# Design review: a 65-residue minibinder against a bacterial nucleotidyl transferase domain

The target was a polymerase nucleotidyl transferase domain-containing protein from Bacteria; the chain used may be one domain of a longer protein. The binder was a 65-residue minibinder built mainly from helices.

Target sequence: MVNRTIPKRIKIQAQSYARYLQDDGLPIEKVFVFGSYAKGTSHKWSDIDVCIISKTFRGKRDPLVFLWRKKRREDTEAMIEPVGFHPKNFVNEDPLVWEIKQNGIELPL

Starting binder sequence: MSLSELKKAIRKLVEEYLKNKDDDKLIAKGMKLVKKYIKEDVGDDPIAQYKVEKEALRLIFAAIQ

Modelled complex:
């Protein structure tokens, strides 16, 4: 597995969003940065694709709207664009999940 | 319907939002249009669905914030 790095600023901004969610009461199991920053194809105005794994995203809750509602102005300015999965749905049969697992970079919390 | 037409429809919802400032109504109506577009024009392609959802959410949340 190639060890890819993302710019420190991007890590800090994604971690700040995830830690804010934790402080607001969301239990988070894992966080990934994926998309162009994780693949090394980013440019100045690239979005920061962030994947949040939480047991809270089970069943009827729509994780996408929930996560976008929680963005602070600073998260929007950083171009944070989150997606969420329950661990049970973070499976290779989902092509988006496969992309995140193959090309994403897990961040420490 | 095309992605451009979807975005145009969402921008009209944003115009109405600016008059009444009802976040929940904008989100609900916008996401209903997105779900219809995905069902009718995108199909079962989670990567493409995510890209469409991001485009729509950018417009919605730019107005709210």
């Amino acid at each position: 597995m190639v060890n890819r790095t993302i710019p420190k600023r991007i890590k800090i901004q994604a971690q700040s969003y995830a830690r804010y969610l934790q402080d607001d009461g969301l239990p988070i199991e894992k966080v990934f940065v994926f998309g162009s920053y994780a693949k090394g194809t980013s440019h100045k105005w690239s979005d920061i694709d962030v994947c949040i794994i939480s047991k809270t995203f089970r069943g009827k809750r729509d994780p996408l709207v929930f996560l976008w509602r929680k963005k602070r102005r600073e998260d929007t300015e950083a171009m944070i664009e989150p997606v969420g999965f329950h661990p049970k749905n973070f499976v290779n049969e989902d092509p988006l999940v496969w992309e995140i697992k193959q090309n994403g970079i897990e961040l420490p919390l | 319907m095309s992605l451009s037409e979807l975005k145009k429809a969402i921008r009209k919802l944003v115009e109405e939002y600016l008059k009444n400032k009802d976040d929940d109504k904008l989100i609900a109506k916008g996401m209903k249009l997105v779900k219809k577009y995905i069902k009718e024009d995108v199909g079962d392609d989670p990567i493409a669905q995510y890209k469409v959802e991001k485009e729509a959410l950018r417009l919605i949340f730019a107005a709210i914030q």

The site on the target combined three kinds of surface. Helical residues L64, V65 and W68 offered greasy and aromatic area, with P95 and L96 forming a second nonpolar patch. D47, D49 and E81 supplied negative charge, while R69, K71, R72 and R73 supplied positive charge. V83 and T76 completed the picture.

The starting binder met this surface mostly through its helix 3. I47 and P46 lay against the target's P95, Y50 reached V83 and D49, K54 and R58 faced the acids, and L57 and F61 covered W68. From helix 2, D24 paired with R69 and M31 touched V65. Q65, in the closing loop, hydrogen-bonded to T76 and to the backbone of K71.

The structures and the binding outcomes were both computed, the latter estimated from predicted interfaces, and nothing here has been measured. Each mutant was compared with the parent, meaning the best design so far.

## 1. M31F and I47K

Two edits were made to the starting design. M31, on helix 2, packed against the target's V65. I47, on helix 3, sat against P95 and L96.

Honestly, the M31F/I47K mutant looked like a large step backward in predicted binding, so the starting design stayed the parent. F31 spread over D62, L64 and V65, and K47 kept P95 and L96 while adding a salt bridge with E99. A likely problem was lysine's charge on a nonpolar patch, though the larger F31 could equally have been to blame.

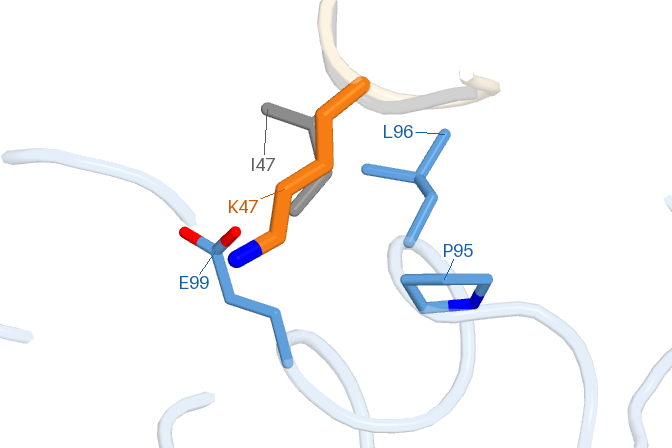
Close-up of I47K beside target residues P95, L96 and E99, with the old side chain in gray, the new one in orange and the target in blue. Dashes in these pictures mark polar contacts in a single prediction; a bond that most other predictions lack is treated as absent in the text.

## 2. Y50F, K54A and R58M

All three edits fell on helix 3. Y50 packed on the target's F34, V83 and L96, and hydrogen-bonded to D49 and to the backbone of E81. K54 formed salt bridges with D47, D49 and E81; R58 paired with E81 and lay on W68.

Variant Y50F/K54A/R58M, scored against the target: no real change in predicted affinity. The parent was kept. F50 still covered F34 and V83, A54 touched W68 and E81, and M58 made only slight contact. Elsewhere, the binder's D23 gained a salt bridge with R69, while I27 let go of that residue. The contacts did not explain how so much lost polar bonding was tolerated.

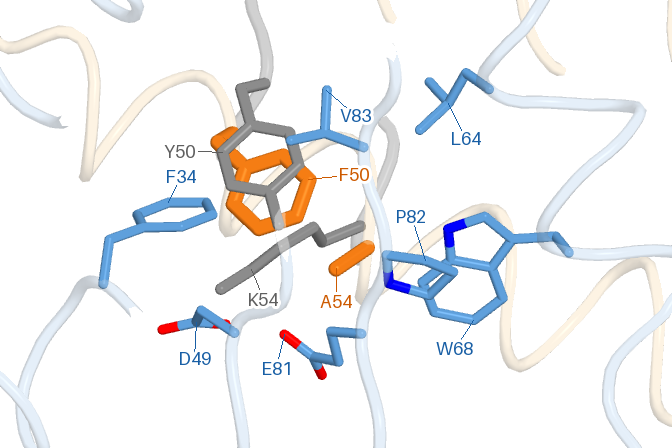
Close-up of Y50F and K54A among target residues F34, D49, L64, W68, E81, P82 and V83.

## 3. M31L and F61N

M31 again contributed its helix 2 contact with the target's V65. F61, near the end of helix 3, packed on W68 and R69.

Looking at M31L/F61N, the predicted binding verdict was strongly unfavorable, and the parent did not change. The model could not place this mutant reliably, so its new contacts could not be read. Asparagine is polar and smaller than phenylalanine, which probably made it a poor cover for W68, but M31L was never separated from it.

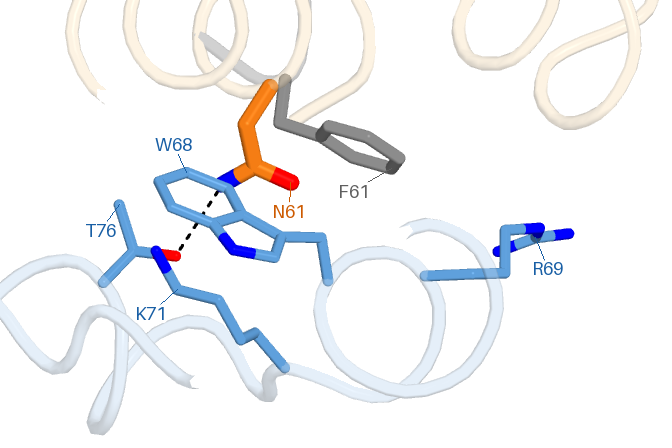
Close-up of F61N with target residues W68, R69, K71 and T76.

## 4. K12A, I27V and F61I

K12, on helix 1, had no steady contact with the target. I27, on helix 2, packed on R69, and F61, on helix 3, on W68 and R69.

The model said K12A/I27V/F61I strengthened the interface with the target, a plain improvement, and this mutant became the new parent. V27 still packed on R69, and I61 still covered W68 and R69. Because the listed contacts were the same before and after, they did not explain the gain, nor did they show which edit mattered. They did show that a branched aliphatic side chain could take over the contacts of F61.

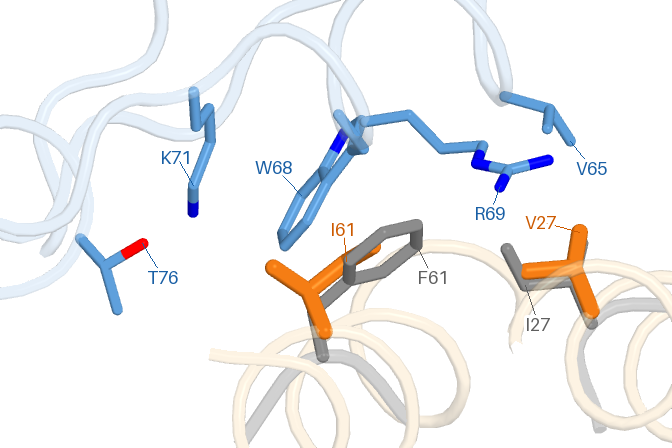
Close-up of F61I and I27V near target residues V65, W68, R69, K71 and T76.

## 5. S2T and P46K

S2 sat in the binder's opening loop, away from the target. P46, on helix 3, packed on the target's D94 and P95 in the new parent.

Honestly, the S2T/P46K mutant looked like a wash in predicted binding, and the parent was retained. T2 stayed clear of the target. K46 held on to P95 but no longer packed on D94, and Y50 lost its hydrogen bond to the backbone of E81. The aliphatic part of the lysine side chain may have been enough to keep P95 covered.

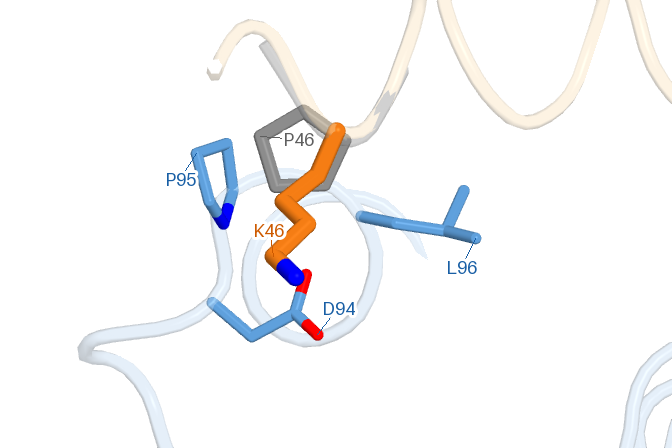
Close-up of P46K facing target residues D94, P95 and L96.

## 6. D23S, Y50F and I61A

D23, on helix 2, had only a marginal contact with R69. Y50 packed on F34, L64, V83 and L96, with hydrogen bonds to D49 and the E81 backbone. I61 rested on W68 and R69.

Variant D23S/Y50F/I61A, scored against the target: a large loss in predicted affinity. The parent stayed in place. S23 did hydrogen-bond to R69, and F50 kept F34, V83 and L96, but A61 reached only W68. The binder's M31 also lost V65, and the backbone of Q65 lost its hydrogen bond to R73. Alanine was probably too small to fill the space of I61, though the three edits were not tested apart.

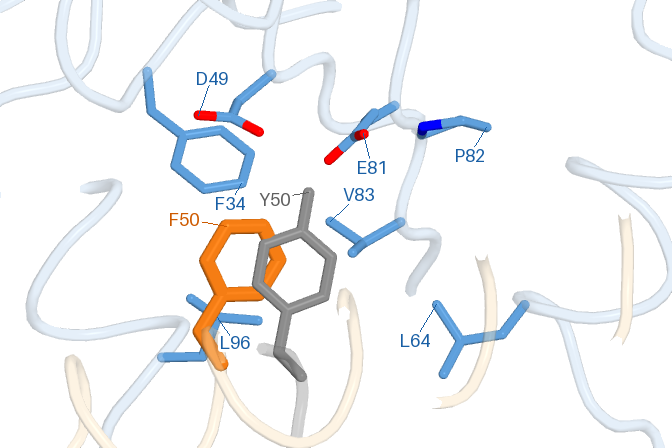
Close-up of Y50F with target residues F34, D49, L64, E81, P82, V83 and L96.

## 7. D23K, L57K and R58N

D23 again grazed R69 from helix 2. On helix 3, L57 packed on the target's L64 and W68, while R58 made salt bridges with D47 and E81 and lay on W68.

Looking at D23K/L57K/R58N, the predicted binding verdict was unfavorable by a wide margin, so the parent carried on. No reliable placement came out of the model, which left the new contacts unknown. One plausible cause was K57, which would put a charge where leucine had met L64 and W68.

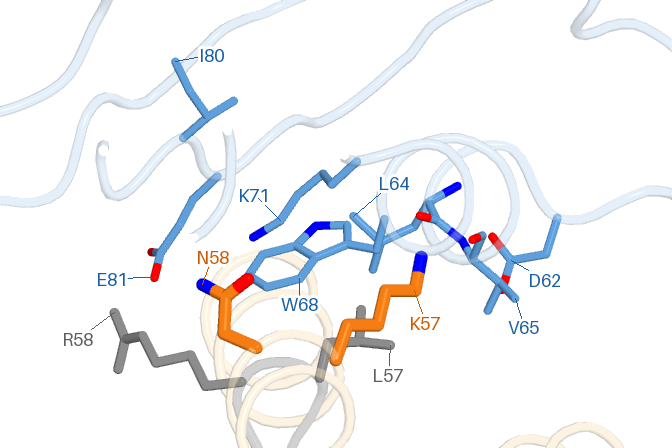
Close-up of L57K and R58N, laid onto the parent's pose, with target residues D62, L64, V65, W68, K71, I80 and E81.

## 8. Y50L and E53K

Both edits were on helix 3. Y50 had its broad set of contacts: F34, L64, V83 and L96, plus hydrogen bonds to D49 and the backbone of E81. E53 packed on L64.

The model said Y50L/E53K strengthened the interface with the target, again a plain improvement, and this mutant became the parent. L50 kept only L64 and V83, and K53 still packed on L64. Several contacts disappeared, including K54's salt bridge with D47 and the Q65 backbone hydrogen bond to R73. Leucine does suit nonpolar neighbors such as L64 and V83, but the contact list alone would not have predicted a gain, and the two edits were not separated.

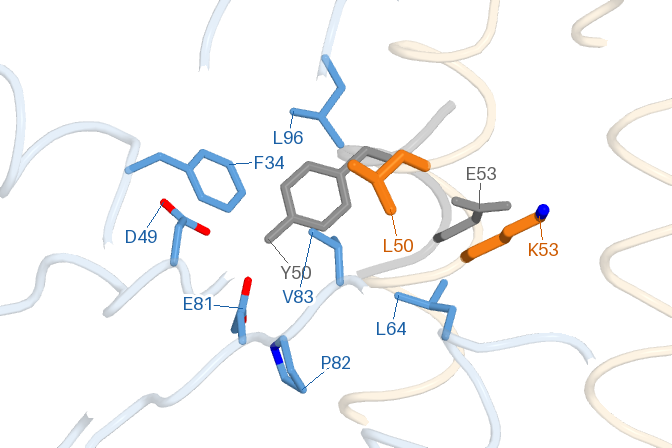
Close-up of Y50L and E53K around target residues F34, D49, L64, E81, P82, V83 and L96.

## 9. M31P, K54V and I61Y

M31 packed on V65 from helix 2. K54 made salt bridges with D49 and E81 and also lay on W68, and I61 covered W68 and R69.

Honestly, the M31P/K54V/I61Y mutant looked like a big step backward in predicted binding, and the parent was unchanged. Its placement was too uncertain to give contacts. Proline inside a helix tends to disrupt it, which made M31P a reasonable suspect, but V54 also gave up a positive charge facing two acids.

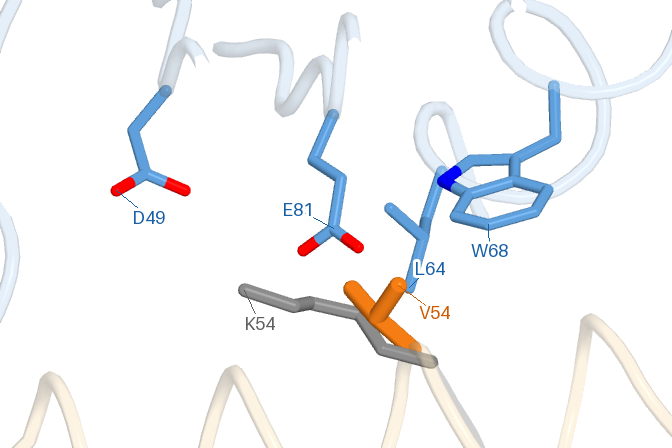
Close-up of K54V near target residues D49, L64, W68 and E81.

## 10. S2T, D23E and I47F

S2 had no steady contact with the target. D23 only grazed R69, and I47 packed on P95 and L96.

Variant S2T/D23E/I47F, scored against the target: no clear change in predicted affinity. The parent was kept. E23 packed on R69 and formed a salt bridge with it, F47 stayed on P95 and L96, and the backbone of Q65 regained a hydrogen bond to R73. The parent's D24 already paired with R69, so a second acid there may have added little.

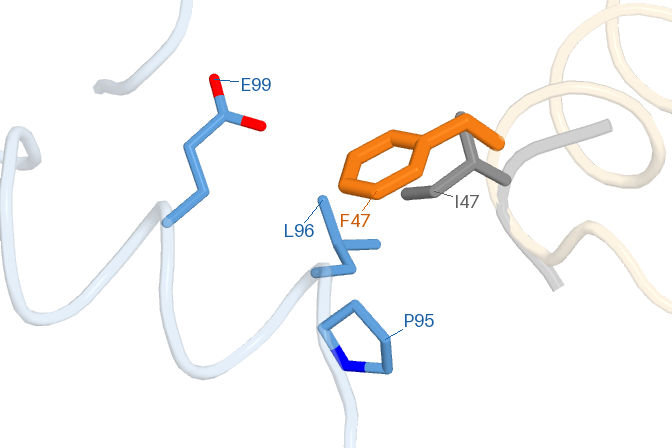
Close-up of I47F beside target residues P95, L96 and E99.

## 11. L13A, K32A and I47F

L13, on helix 1, and K32, on helix 2, had no steady contact with the target. I47 packed on P95 and L96 as before.

Looking at L13A/K32A/I47F, the predicted binding verdict was neutral, and the parent remained. Neither alanine met the target, and F47 covered the same two residues. Isoleucine and phenylalanine are both nonpolar, which probably made them interchangeable against P95 and L96.

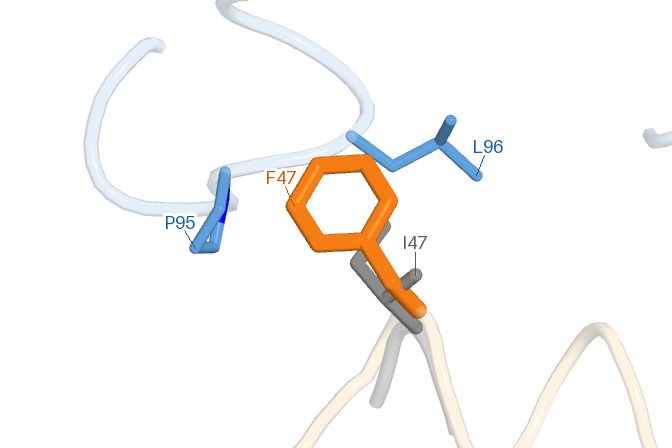
Close-up of I47F against target residues P95 and L96.

## 12. L50Y and L57E

L50 packed on the target's L64 and V83, and L57 on L64 and W68. The first edit restored the tyrosine of the starting design.

The model said L50Y/L57E weakened the interface with the target, and by a large amount, so the parent stood. The mutant could not be placed with confidence. Since earlier parents had carried Y50, the negative charge of E57 against L64 and W68 was the likelier culprit, though Y50 was not tested alone beside K53.

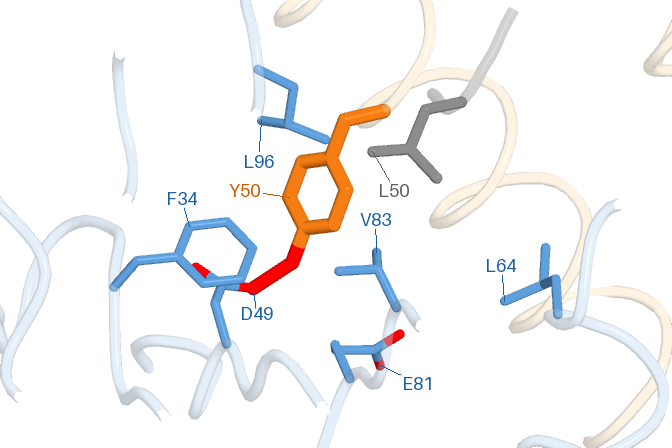
Close-up of L50Y with target residues F34, D49, L64, E81, V83 and L96.

## 13. S4N and D23E

S4, on helix 1, was away from the target. D23 had its marginal contact with R69.

Honestly, the S4N/D23E mutant looked like a wash in predicted binding, and the parent was kept. N4 also stayed clear of the target. E23 packed on R69 and paired with it, the longer acid presumably reaching the arginine more easily, without a visible payoff.

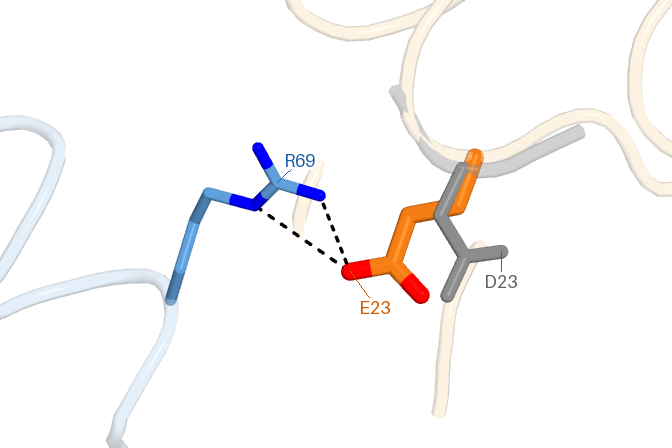
Close-up of D23E and target residue R69.

## 14. D23E and I47F

This mutant joined two edits without any others: D23, which grazed R69, and I47, which packed on P95 and L96.

Variant D23E/I47F, scored against the target: no meaningful change in predicted affinity. The parent held its place. E23 gained packing and a salt bridge with R69, and F47 kept both of its neighbors. One nonpolar side chain had replaced another at 47, so little difference there was unsurprising.

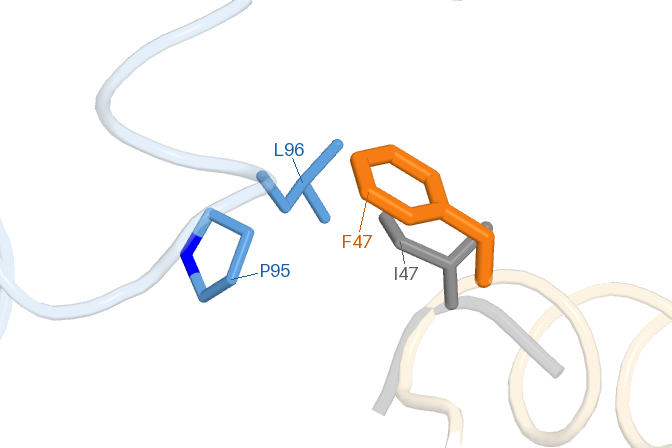
Close-up of I47F with target residues P95 and L96.

## 15. D23E, I47F and V52A

V52, on helix 3, had no steady contact with the target. D23 and I47 had the same roles as before, at R69 and at P95 and L96.

Looking at D23E/I47F/V52A, the predicted binding verdict was neutral, so the parent was retained. E23 formed its salt bridge with R69, F47 stayed on P95 and L96, and the Q65 backbone hydrogen-bonded to R73. A52 touched nothing on the target, in keeping with a position outside the interface.

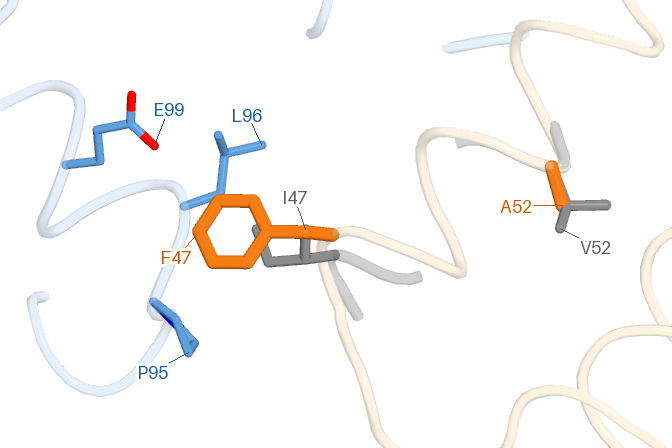
Close-up of I47F and V52A near target residues P95, L96 and E99.

## 16. D23M, L57V and R58E

D23 grazed R69. L57 packed on L64 and W68, and R58 made salt bridges with D47 and E81 while lying on W68.

The model said D23M/L57V/R58E greatly weakened the interface with the target, and the parent was unchanged. The binder shifted on the surface. M23 packed on R69, V57 reached L64, V65 and W68, and E58 kept only W68; D24 lost its salt bridge with R69. Reversing the charge at 58, opposite D47 and E81, was the most obvious liability, although the other edits could have contributed.

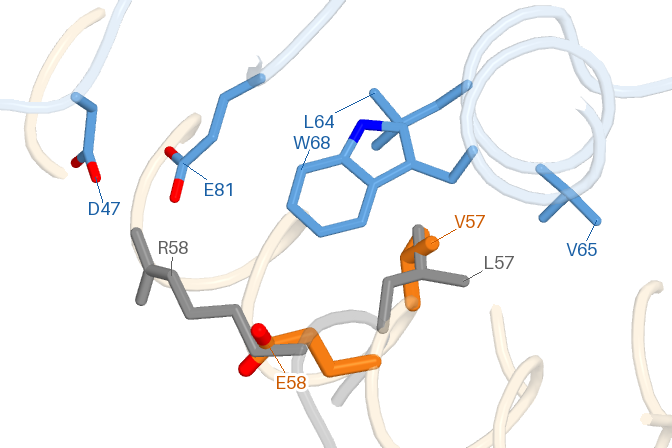
Close-up of L57V and R58E with target residues D47, L64, V65, W68 and E81.

## 17. K54P and L57F

K54 formed salt bridges with D49 and E81 and packed on W68. L57, one turn of helix 3 further on, covered L64 and W68.

Honestly, the K54P/L57F mutant looked like a large step backward in predicted binding, and the parent stayed. No dependable placement was available to read. Proline in the middle of helix 3 probably disturbed the helix and also removed the lysine's charge; the effect of F57 remained unknown.

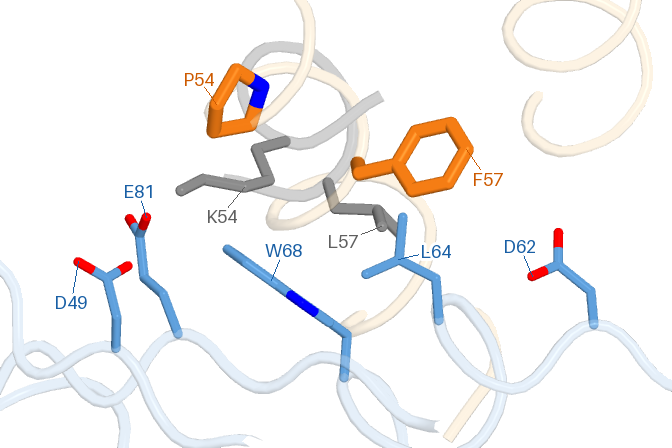
Close-up of K54P and L57F, laid onto the parent's pose, with target residues D49, D62, L64, W68 and E81.

## 18. R58Q and Q65M

R58 held salt bridges with D47 and E81 and packed on W68. Q65, in the closing loop, hydrogen-bonded to T76 and to the backbone of K71.

Variant R58Q/Q65M, scored against the target: a plain loss in predicted affinity. The parent was kept. Q58 retained W68 but not the acids, and M65 exchanged its hydrogen bonds for packing on R72, R73 and T76. Uncharged glutamine could not replace arginine's salt bridges, a probable cost that was not separated from the change at 65.

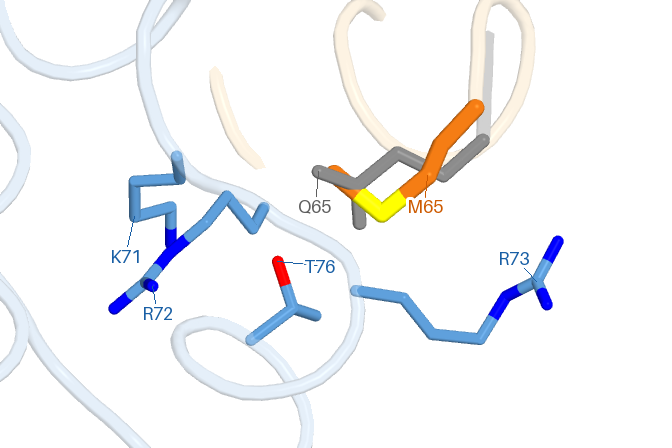
Close-up of Q65M among target residues K71, R72, R73 and T76.

## 19. D23E and V52A

D23 grazed R69 from helix 2, and V52, on helix 3, did not touch the target.

Looking at D23E/V52A, the predicted binding verdict was neutral, and the parent was not replaced. E23 packed on R69 and formed a salt bridge, the Q65 backbone gained its hydrogen bond to R73, and A52 remained out of contact. With D24 already on R69, the extra acid may again have been redundant.

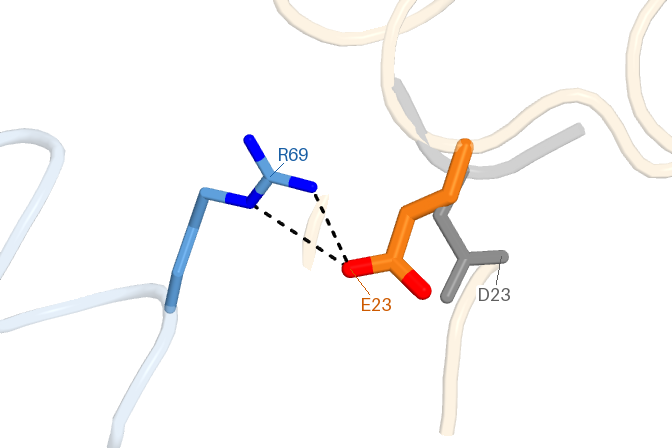
Close-up of D23E and target residue R69.

## The best design

The best design overall was the Y50L/E53K mutant, which also carried K12A, I27V and F61I. It was predicted to bind far better than the starting design.

Final binder sequence: MSLSELKKAIRALVEEYLKNKDDDKLVAKGMKLVKKYIKEDVGDDPIAQLKVKKEALRLIIAAIQ

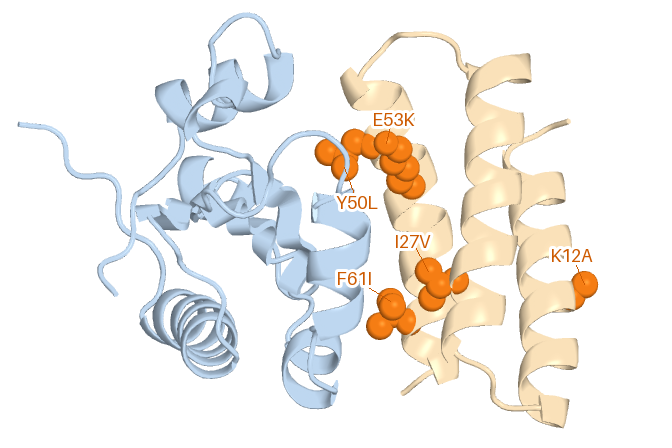
The whole final complex, with the target in pale blue, the binder in pale orange and the side chains that differ from the start as orange spheres.

## What this target wants from a binder

The predictions favored a nonpolar strip along helix 3 of the binder. Position 57 faced L64 and W68, and every edit there came with a large predicted loss. Leucine is the safe choice; lysine and glutamate look especially unsuitable, while valine and phenylalanine were tested only beside other risky edits. Position 61 needs enough nonpolar bulk to cover W68 and R69. Isoleucine served well, and the mutants with asparagine, alanine or tyrosine there all fared far worse, in company with other edits.

Position 47 wants a nonpolar side chain against P95 and L96. Isoleucine and phenylalanine looked equivalent, and lysine appeared in a much weaker mutant. At position 50, leucine against L64 and V83 was part of the best design, but tyrosine had served earlier parents. Lysine at 53 arrived with that leucine, so its own value is unproven.

Positive charge at 54 and 58 suits D47, D49 and E81. Keeping K54 and R58 is the cautious course, even though one early mutant lost both without a predicted penalty. Proline at 54 and glutamate at 58 are best avoided.

On helix 2, D24 supplied the salt bridge to R69 and was never edited. Glutamate at 23 added another without a predicted gain. M31 touched V65, and every mutant that changed it did far worse, always alongside another edit, so it is best left alone. Q65 is also worth keeping for its hydrogen bonds near T76, though its one replacement was not tested by itself.

Edits away from the target, such as those at 2, 4, 13, 32 and 52, came only in neutral mutants. The predictions gave little reason to expect better binding from them.